# Substitutions in a nanobody designed against a BrnT family toxin

The target is a bacterial BrnT family toxin.

Target sequence: MAITYDFEWDPKKAQTNKMKHDVNFEEAATLFLDPMAMTIYDPEHSREEERWVTLGISKNSRLLLVCHTFHEKDLDAVTIRIFSSRKATKREVQEYGELK

Starting nanobody, numbered sequentially along its chain: QVQLVESGGGLVQPGGSLRLSCAASGIIFGYSSAGWYRQAPGKQRELVARSSPDGRTKYADSVKGRFTISRDNDKSTVYLQMNSLKPEDTAVYYCNIKHGSIYGGVPVSSWGQGTQVTVSS

Structure prediction before any mutation:
Amino acid sequence: MAITYDFEWDPKKAQTNKMKHDVNFEEAATLFLDPMAMTIYDPEHSREEERWVTLGISKNSRLLLVCHTFHEKDLDAVTIRIFSSRKATKREVQEYGELK
Amino acid sequence: QVQLVESGGGLVQPGGSLRLSCAASGIIFGYSSAGWYRQAPGKQRELVARSSPDGRTKYADSVKGRFTISRDNDKSTVYLQMNSLKPEDTAVYYCNIKHGSIYGGVPVSSWGQGTQVTVSS
Repeated sequence: MAITYDFEWDPKKAQTNKMKHDVNFEEAATLFLDPMAMTIYDPEHSREEERWVTLGISKNSRLLLVCHTFHEKDLDAVTIRIFSSRKATKREVQEYGELK
Repeated sequence: QVQLVESGGGLVQPGGSLRLSCAASGIIFGYSSAGWYRQAPGKQRELVARSSPDGRTKYADSVKGRFTISRDNDKSTVYLQMNSLKPEDTAVYYCNIKHGSIYGGVPVSSWGQGTQVTVSS
């Protein structure tokens, strides 16, 4: 059974993120198409809700880190809410290369 | 493949107790978020309790003080201790595991098959 993934975000956060990091959330969402992406739980930013980080390559060939939530709407639908994204650090580039 | 095996459901009288178990295999359980949901007939599935990898827990208001979620990472198992059970707790209880993808891919959510809890005289 296929899983449907939906993306959402606060438009104000998206604008702030683009100004600060030069990453729009439309591009950030494409990183979830990367079969080599890695996702881990982010305890530093998990307070009232579970937050995760995903490191992967966008459709524009940039390695990005995306901070997001991950919620089941029903058995075959998942919603990802993006609240920040930035370019990968030097260490994160190394980590991504080591997964090969 | 992630496999989830739930157990511990059954029929109890009001005020009774049950302990649900969900054993997981095929994942790195210590890095996973584990939770229990329930669904009564004609109602939407709702969160009951969730245990995050960092030890934080979250409970539905209707079960706070009566239910306790816990985990044993060595056994890859999440538990739900249900005390002071009420007829309105009657539902199918589902285990849910959210896990990251350390070796590629998107984050994944896996569900158990459910175990019936019935609270009745």

All structures and binding changes described here are computed predictions, not experimental observations.

## Variant 1: R56Y/G105Q

The binder's Arg56, in CDR2, hydrogen-bonds to the backbone of target Ser46, while its Gly105, in CDR3, forms backbone hydrogen bonds with target Pro35 and Ala37. When R56Y/G105Q is introduced, predicted binding declines, and the starting sequence remains the working design. The variant cannot be placed reliably on the target, leaving the cause unresolved.

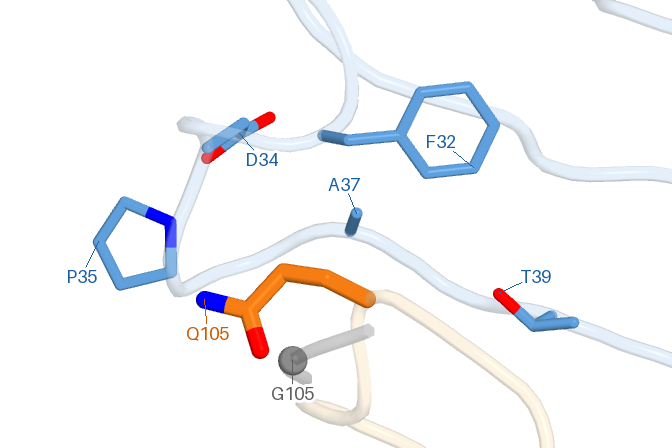
G105Q near target Phe32, Pro35 and Ala37, with the old residue gray, the new orange and target residues blue. Each close-up shows one of several predicted models, with close polar atoms joined by dashes; some don't hold up in repeat predictions, and the text doesn't count them.

## Variant 2: S51N/P107V

CDR2 Ser51 only grazes target Glu50, whereas CDR3 Pro107 rests against target Phe32, Thr39 and Phe70 and hydrogen-bonds through its backbone to target Tyr5. The predicted effect of S51N/P107V is unfavorable. No dependable complex emerges; losing the proline's packing is a plausible cause, but that substitution is not tested alone.

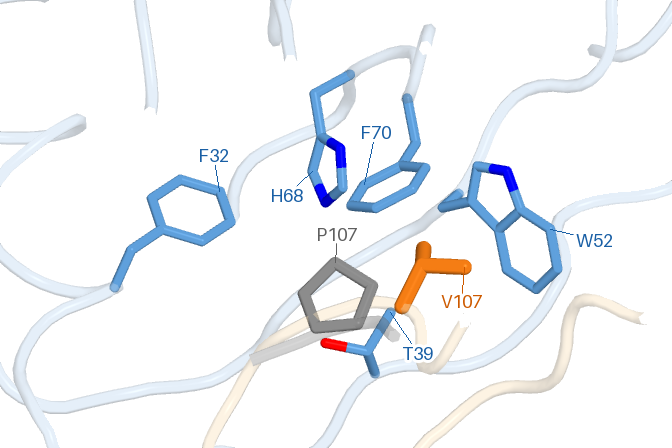
P107V among target Phe32, Thr39 and Phe70.

## Variant 3: P53G/S109T

CDR2 Pro53 lies against target Tyr41, and CDR3 Ser109 touches and hydrogen-bonds to target Glu72. If P53G/S109T is made, the nanobody is expected to bind worse. Its placement is uncertain. Glycine may sacrifice packing and loosen the loop, although threonine's added branch could also contribute.

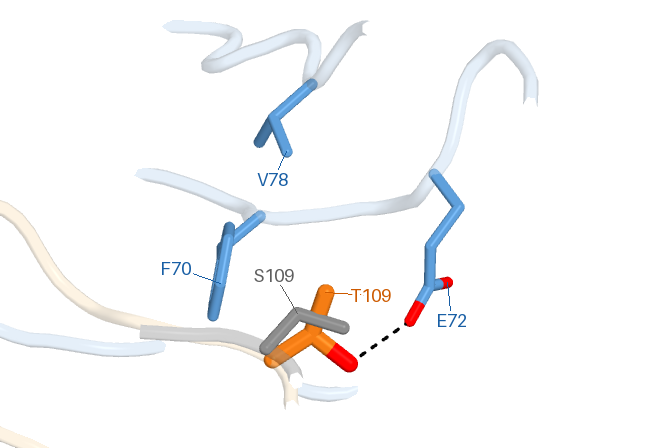
S109T beside target Phe70, Glu72 and Val78.

## Variant 4: S52F

CDR2 Ser52 contacts target Tyr41 and Glu50, hydrogen-bonding to the latter. With S52F, predicted binding goes down. There is no trustworthy structure to inspect, but phenylalanine lacks a hydroxyl, and this design may depend on the serine's hydrogen bond.

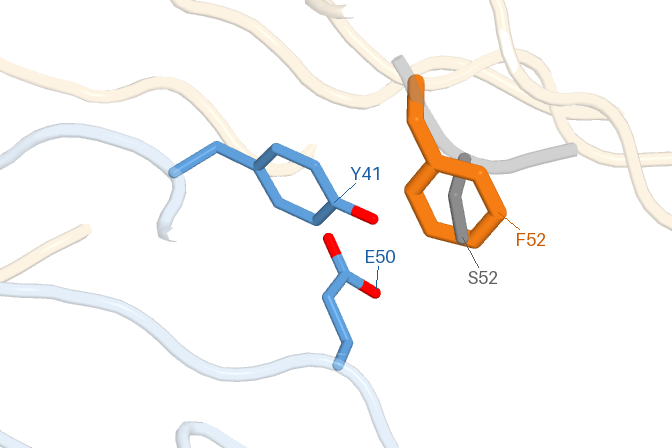
S52F beside target Tyr41 and Glu50.

## Variant 5: I102Y

CDR3 Ile102 brushes target Met38 and Leu99. With I102Y introduced, computed affinity holds steady, and the substitution is not kept. Tyrosine adds only a faint contact with target Ile40, while binder Gly105 loses its bond to target Ala37. The side chain appears too peripheral to matter much.

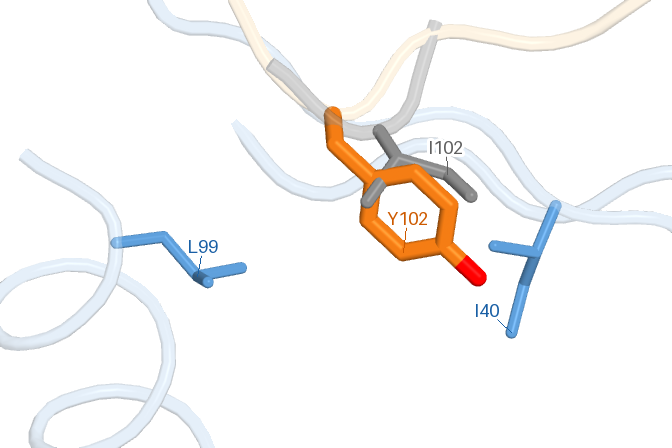
I102Y near target Ile40 and Leu99.

## Variant 6: S101A

CDR3 Ser101 shares a backbone hydrogen bond with target Thr39. When S101A is introduced, modelled binding is about unchanged, so serine stays. Alanine preserves the bond, suggesting that the hydroxyl is dispensable. A contact between framework Arg45 and target Leu75 disappears without evident cost.

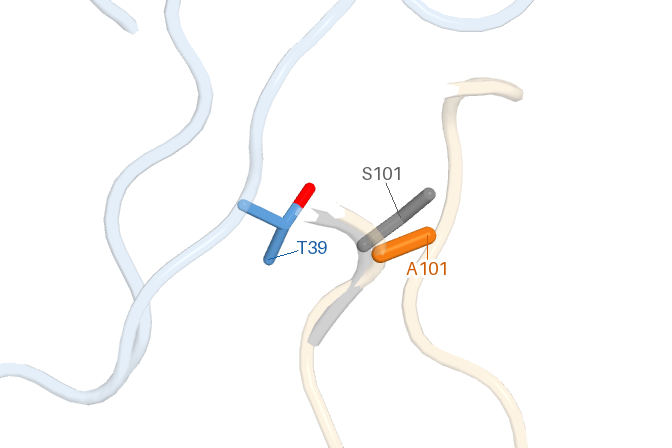
S101A beside target Thr39.

## Variant 7: V106P

CDR3 Val106 sits against the aromatic rings of target Tyr5 and Phe32. The computed effect of V106P is favorable, and it enters the working design.

Proline touches the same rings, while binder Ser101 and Ser109 lose their hydrogen bonds to target Thr39 and Glu72, respectively. These contacts do not explain the gain. Because proline restricts backbone rotation, the binder's Pro106–Pro107 pair may hold the loop in a shape suited to this nonpolar patch.

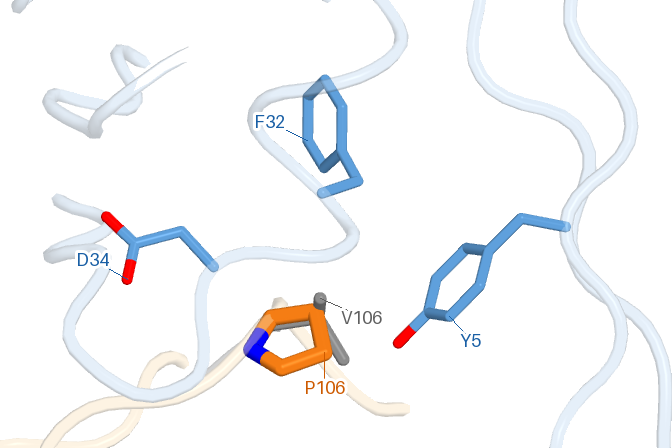
V106P beside target Tyr5, Phe32 and Asp34.

## Variant 8: Y103G

CDR3 Tyr103 has no consistent partner on the target. If Y103G is made, the nanobody is predicted to bind about equally well, and tyrosine is retained. Glycine merely skims target Pro35 through Met38 and Leu99, suggesting that the missing ring contributes little.

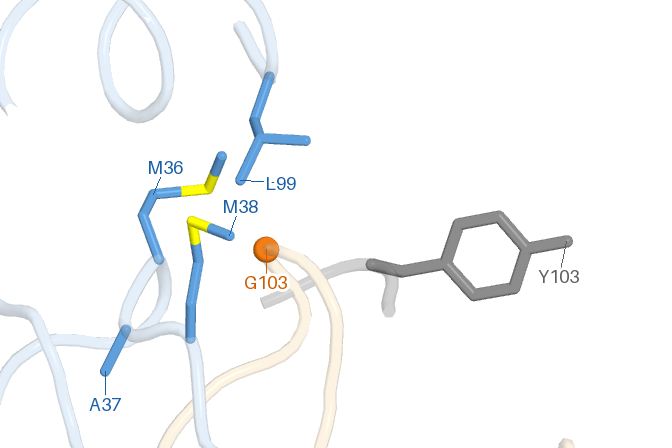
Y103G near target Met36, Ala37, Met38 and Leu99.

## Variant 9: S109A

CDR3 Ser109 now makes only glancing contacts with target Ile3, Phe70, Glu72 and Val78. With S109A, predicted binding stays put, as does the working design. Alanine is similarly loose. Binder Arg56 and Asn96 gain hydrogen bonds to target Arg47 and Glu72, perhaps offsetting reduced CDR2 packing against target Tyr41 and Pro43.

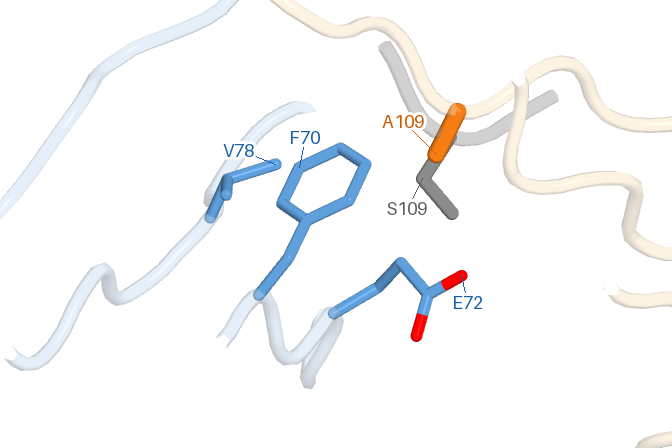
S109A beside target Phe70, Glu72 and Val78.

## Variant 10: R50H/N96K

CDR2 Arg50 lies against target Glu50 and forms a salt bridge with target Glu72, which CDR3 Asn96 just reaches. With R50H/N96K introduced, predicted affinity falls.

The histidine hydrogen-bonds to target Glu50, and the lysine pairs with target Glu72. However, that glutamate loses its bonds to binder Tyr37 and Lys98, so the new charge may simply displace existing partners.

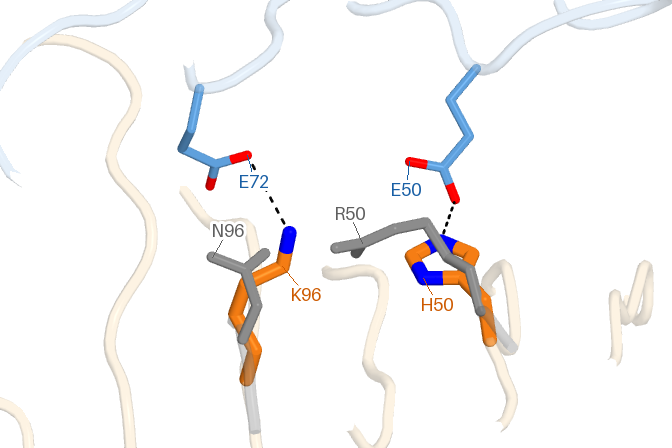
R50H/N96K beside target Glu50 and Glu72.

## Variant 11: Y31I/S33Q

In CDR1, Tyr31 grazes target Trp52, while Ser33 rests against that ring and hydrogen-bonds to target Glu50. The predicted effect of Y31I/S33Q is strongly unfavorable. No reliable arrangement is found. Glutamine may be too long for the serine's niche, though the tyrosine replacement could share responsibility.

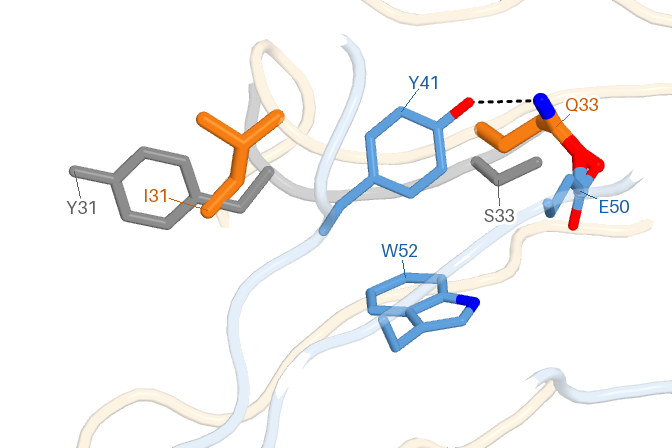
Y31I/S33Q near target Tyr41, Glu50 and Trp52.

## Variant 12: D54L

CDR2 Asp54 contacts target Tyr41 and Pro43 and hydrogen-bonds to the tyrosine. If D54L is made, the nanobody is expected to bind far worse. The new contacts cannot be established, but leucine's side chain cannot accept hydrogen bonds, which may cost both the target interaction and support for the CDR2 turn.

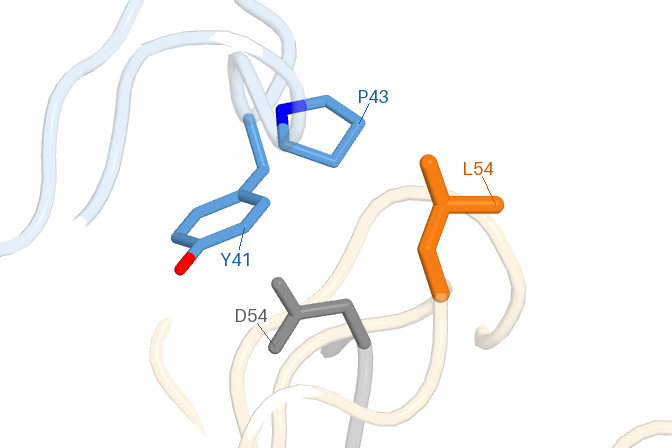
D54L beside target Tyr41 and Pro43.

## Variant 13: G104D

CDR3 Gly104 lightly touches target Pro35, Met36 and Ala37. With G104D, computed binding stays level, and glycine is kept. Aspartate remains at the margin, while binder Tyr103 gains contact with target Leu99. The charge is probably tolerated because it stays exposed to water.

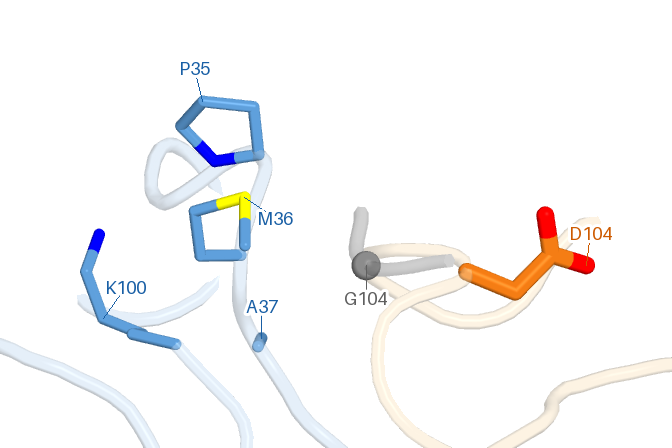
G104D near target Pro35, Met36, Ala37 and Lys100.

## Variant 14: K98H/G100Q

CDR3 Lys98 forms salt bridges with target Glu50 and Glu72, and touches target Phe70 while bonding to its backbone. Binder Gly100 scarcely reaches target Thr39. When K98H/G100Q is introduced, predicted binding improves, and both substitutions join V106P in the working design.

Histidine hydrogen-bonds to both glutamates and packs against them and target Phe70. Glutamine bonds to the backbone of target Ala37 and lies along target Met38 and Thr39. Binder Asn96 also gains a bond to target Glu72, and binder Pro107 meets target His68. Broader packing with preserved polar pairing may explain the gain, but neither substitution can be credited alone.

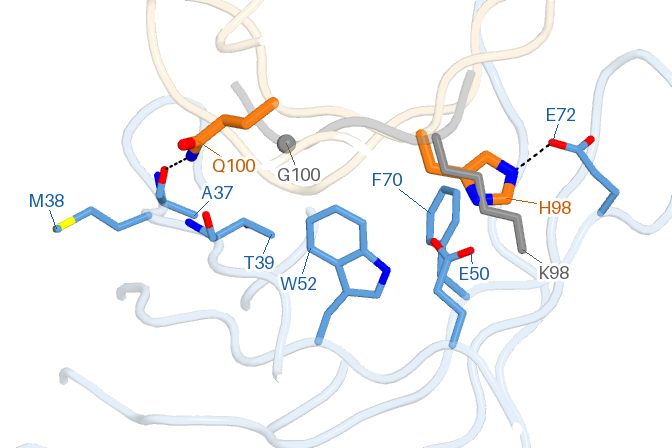
K98H/G100Q among target Ala37, Thr39, Glu50, Phe70 and Glu72.

## Variant 15: S52R/S109L

Binder Ser52 now rests against target Tyr41, while binder Ser109 touches target Phe70 and again hydrogen-bonds to target Glu72. The modelled effect of S52R/S109L is unfavorable.

Arginine adds a bond to the backbone of target Arg47, and leucine contacts target Ile3, Phe70, Glu72 and Val78. Yet binder positions 96 and 109 both stop hydrogen-bonding to target Glu72. Although binder Tyr37 gains such a bond, a bulky nonpolar neighbor may suit this carboxylate poorly; the arginine could also be responsible.

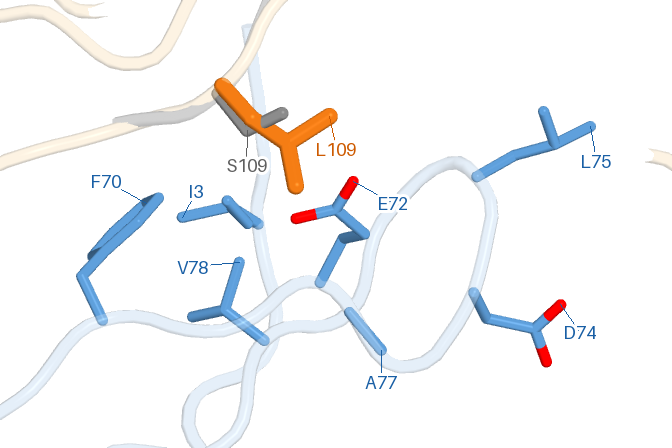
S109L among target Ile3, Phe70, Glu72 and Val78.

## Variant 16: R50D

CDR2 Arg50 now forms a salt bridge with target Glu50. If R50D is made, the nanobody is predicted to bind much worse. No credible complex results, but repulsion is a likely cause, since the substitution puts a negative charge opposite an acidic patch.

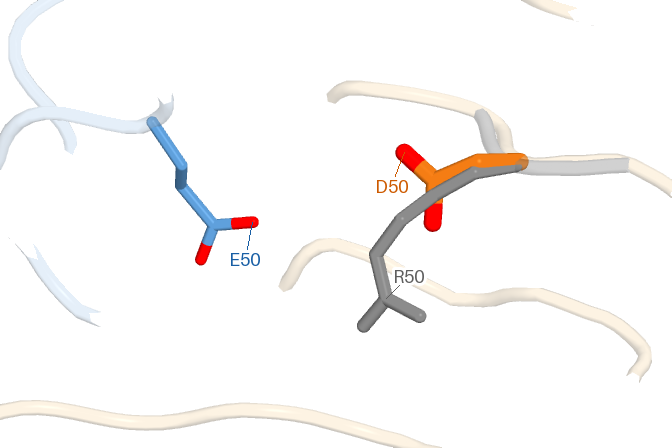
R50D near target Glu50, with the variant superimposed on the earlier design's pose.

## Variant 17: S52F

CDR2 Ser52 touches target Tyr41 but, unlike in the starting nanobody, has no hydrogen bond to target Glu50. With S52F, predicted binding goes up, and the working design adopts it.

Phenylalanine packs against both target residues, and binder Asp54 regains contact with target Tyr41, although binder Arg50 loses its salt bridge. The same substitution is unfavorable in variant 4. After V106P and K98H/G100Q, the ring can perhaps add packing without sacrificing a useful hydroxyl.

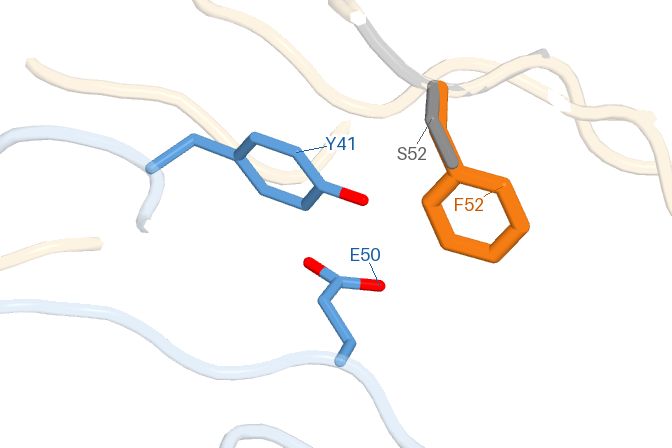
S52F beside target Tyr41 and Glu50.

## Variant 18: P107R/S110G

CDR3 Pro107 nestles among target Phe32, Thr39, His68 and Phe70, its backbone bonded to target Tyr5. Binder Ser110 makes no lasting contact. With P107R/S110G introduced, computed affinity falls sharply. The bound geometry is unclear. A long, charged arginine probably fits the largely aromatic pocket poorly, and glycine may add unwanted flexibility.

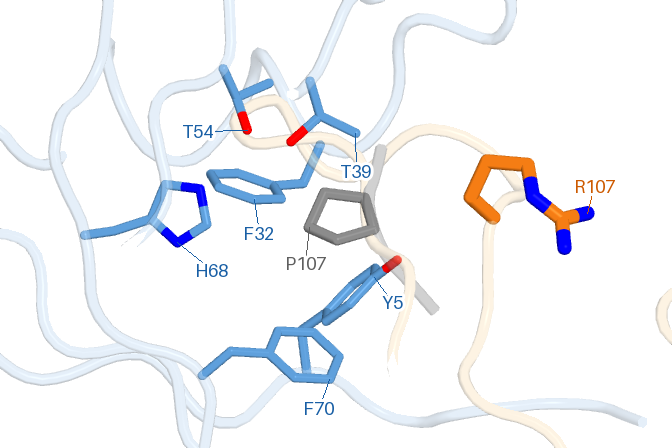
P107R among target Tyr5, Phe32, His68 and Phe70, with the variant superimposed on the earlier design's pose.

## Variant 19: P53M/S110Q

CDR2 Pro53 leans on target Tyr41, while CDR3 Ser110 has no regular target partner. When P53M/S110Q is introduced, predicted binding declines. Methionine reaches target Tyr41 and Pro43, glutamine stays unengaged, and binder Asp54 loses its packing against the tyrosine. Binder Arg50 and Gly105 gain polar contacts without rescuing the design. Proline's rigidity may matter here, though neither variant at this position isolates it.

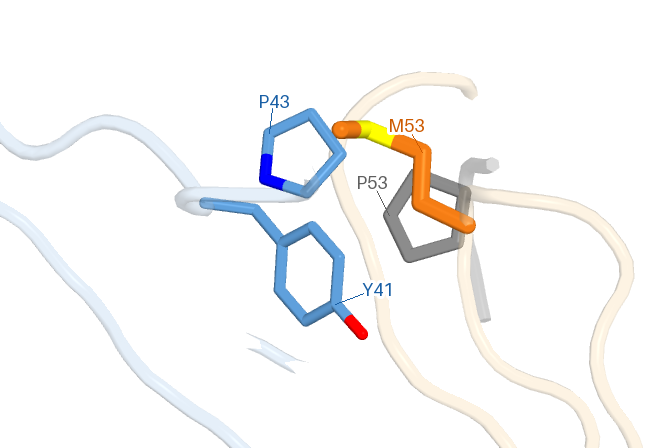
P53M beside target Tyr41 and Pro43.

## The resulting design and the target's preferences

The best design is variant 17, which carries S52F/K98H/G100Q/V106P. It is predicted to bind far better than the starting nanobody, with moderate confidence in its modelled interface.

Final sequence: QVQLVESGGGLVQPGGSLRLSCAASGIIFGYSSAGWYRQAPGKQRELVARSFPDGRTKYADSVKGRFTISRDNDKSTVYLQMNSLKPEDTAVYYCNIHHQSIYGGPPVSSWGQGTQVTVSS

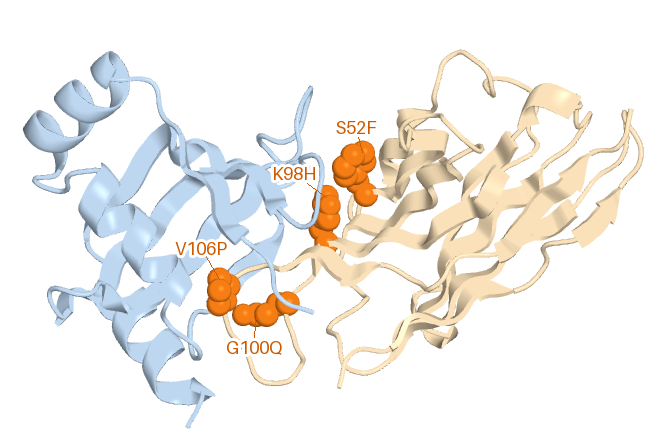
The final complex, with the target pale blue, the binder pale orange and the substituted side chains shown as orange spheres.

The predictions favor compact, rigid CDR3 residues, Pro106 and Pro107, against the aromatic surface around target Tyr5, Phe32 and Phe70. Nearby, binder Gln100 and Gly105 supply hydrogen bonds to the target backbone around Ala37. The target's acidic Glu50 and Glu72 favor hydrogen-bond donors, provided by binder Ser33, Asn96, His98 and Ser109, although alanine is tolerated at 109 in an earlier design. Around target Tyr41, the preferred CDR2 has an aromatic Phe52, a rigid Pro53 and a polar Asp54, with Arg56 reaching the adjoining target backbone. The phenylalanine's predicted benefit appears only with the CDR3 substitutions in place.

The predictions argue against an acid at binder position 50 and leucine at 54. Less directly, paired substitutions warn against replacing binder Pro53 or Pro107 or enlarging binder Ser33. The substitutions tried at binder positions 101 through 104 make little predicted difference.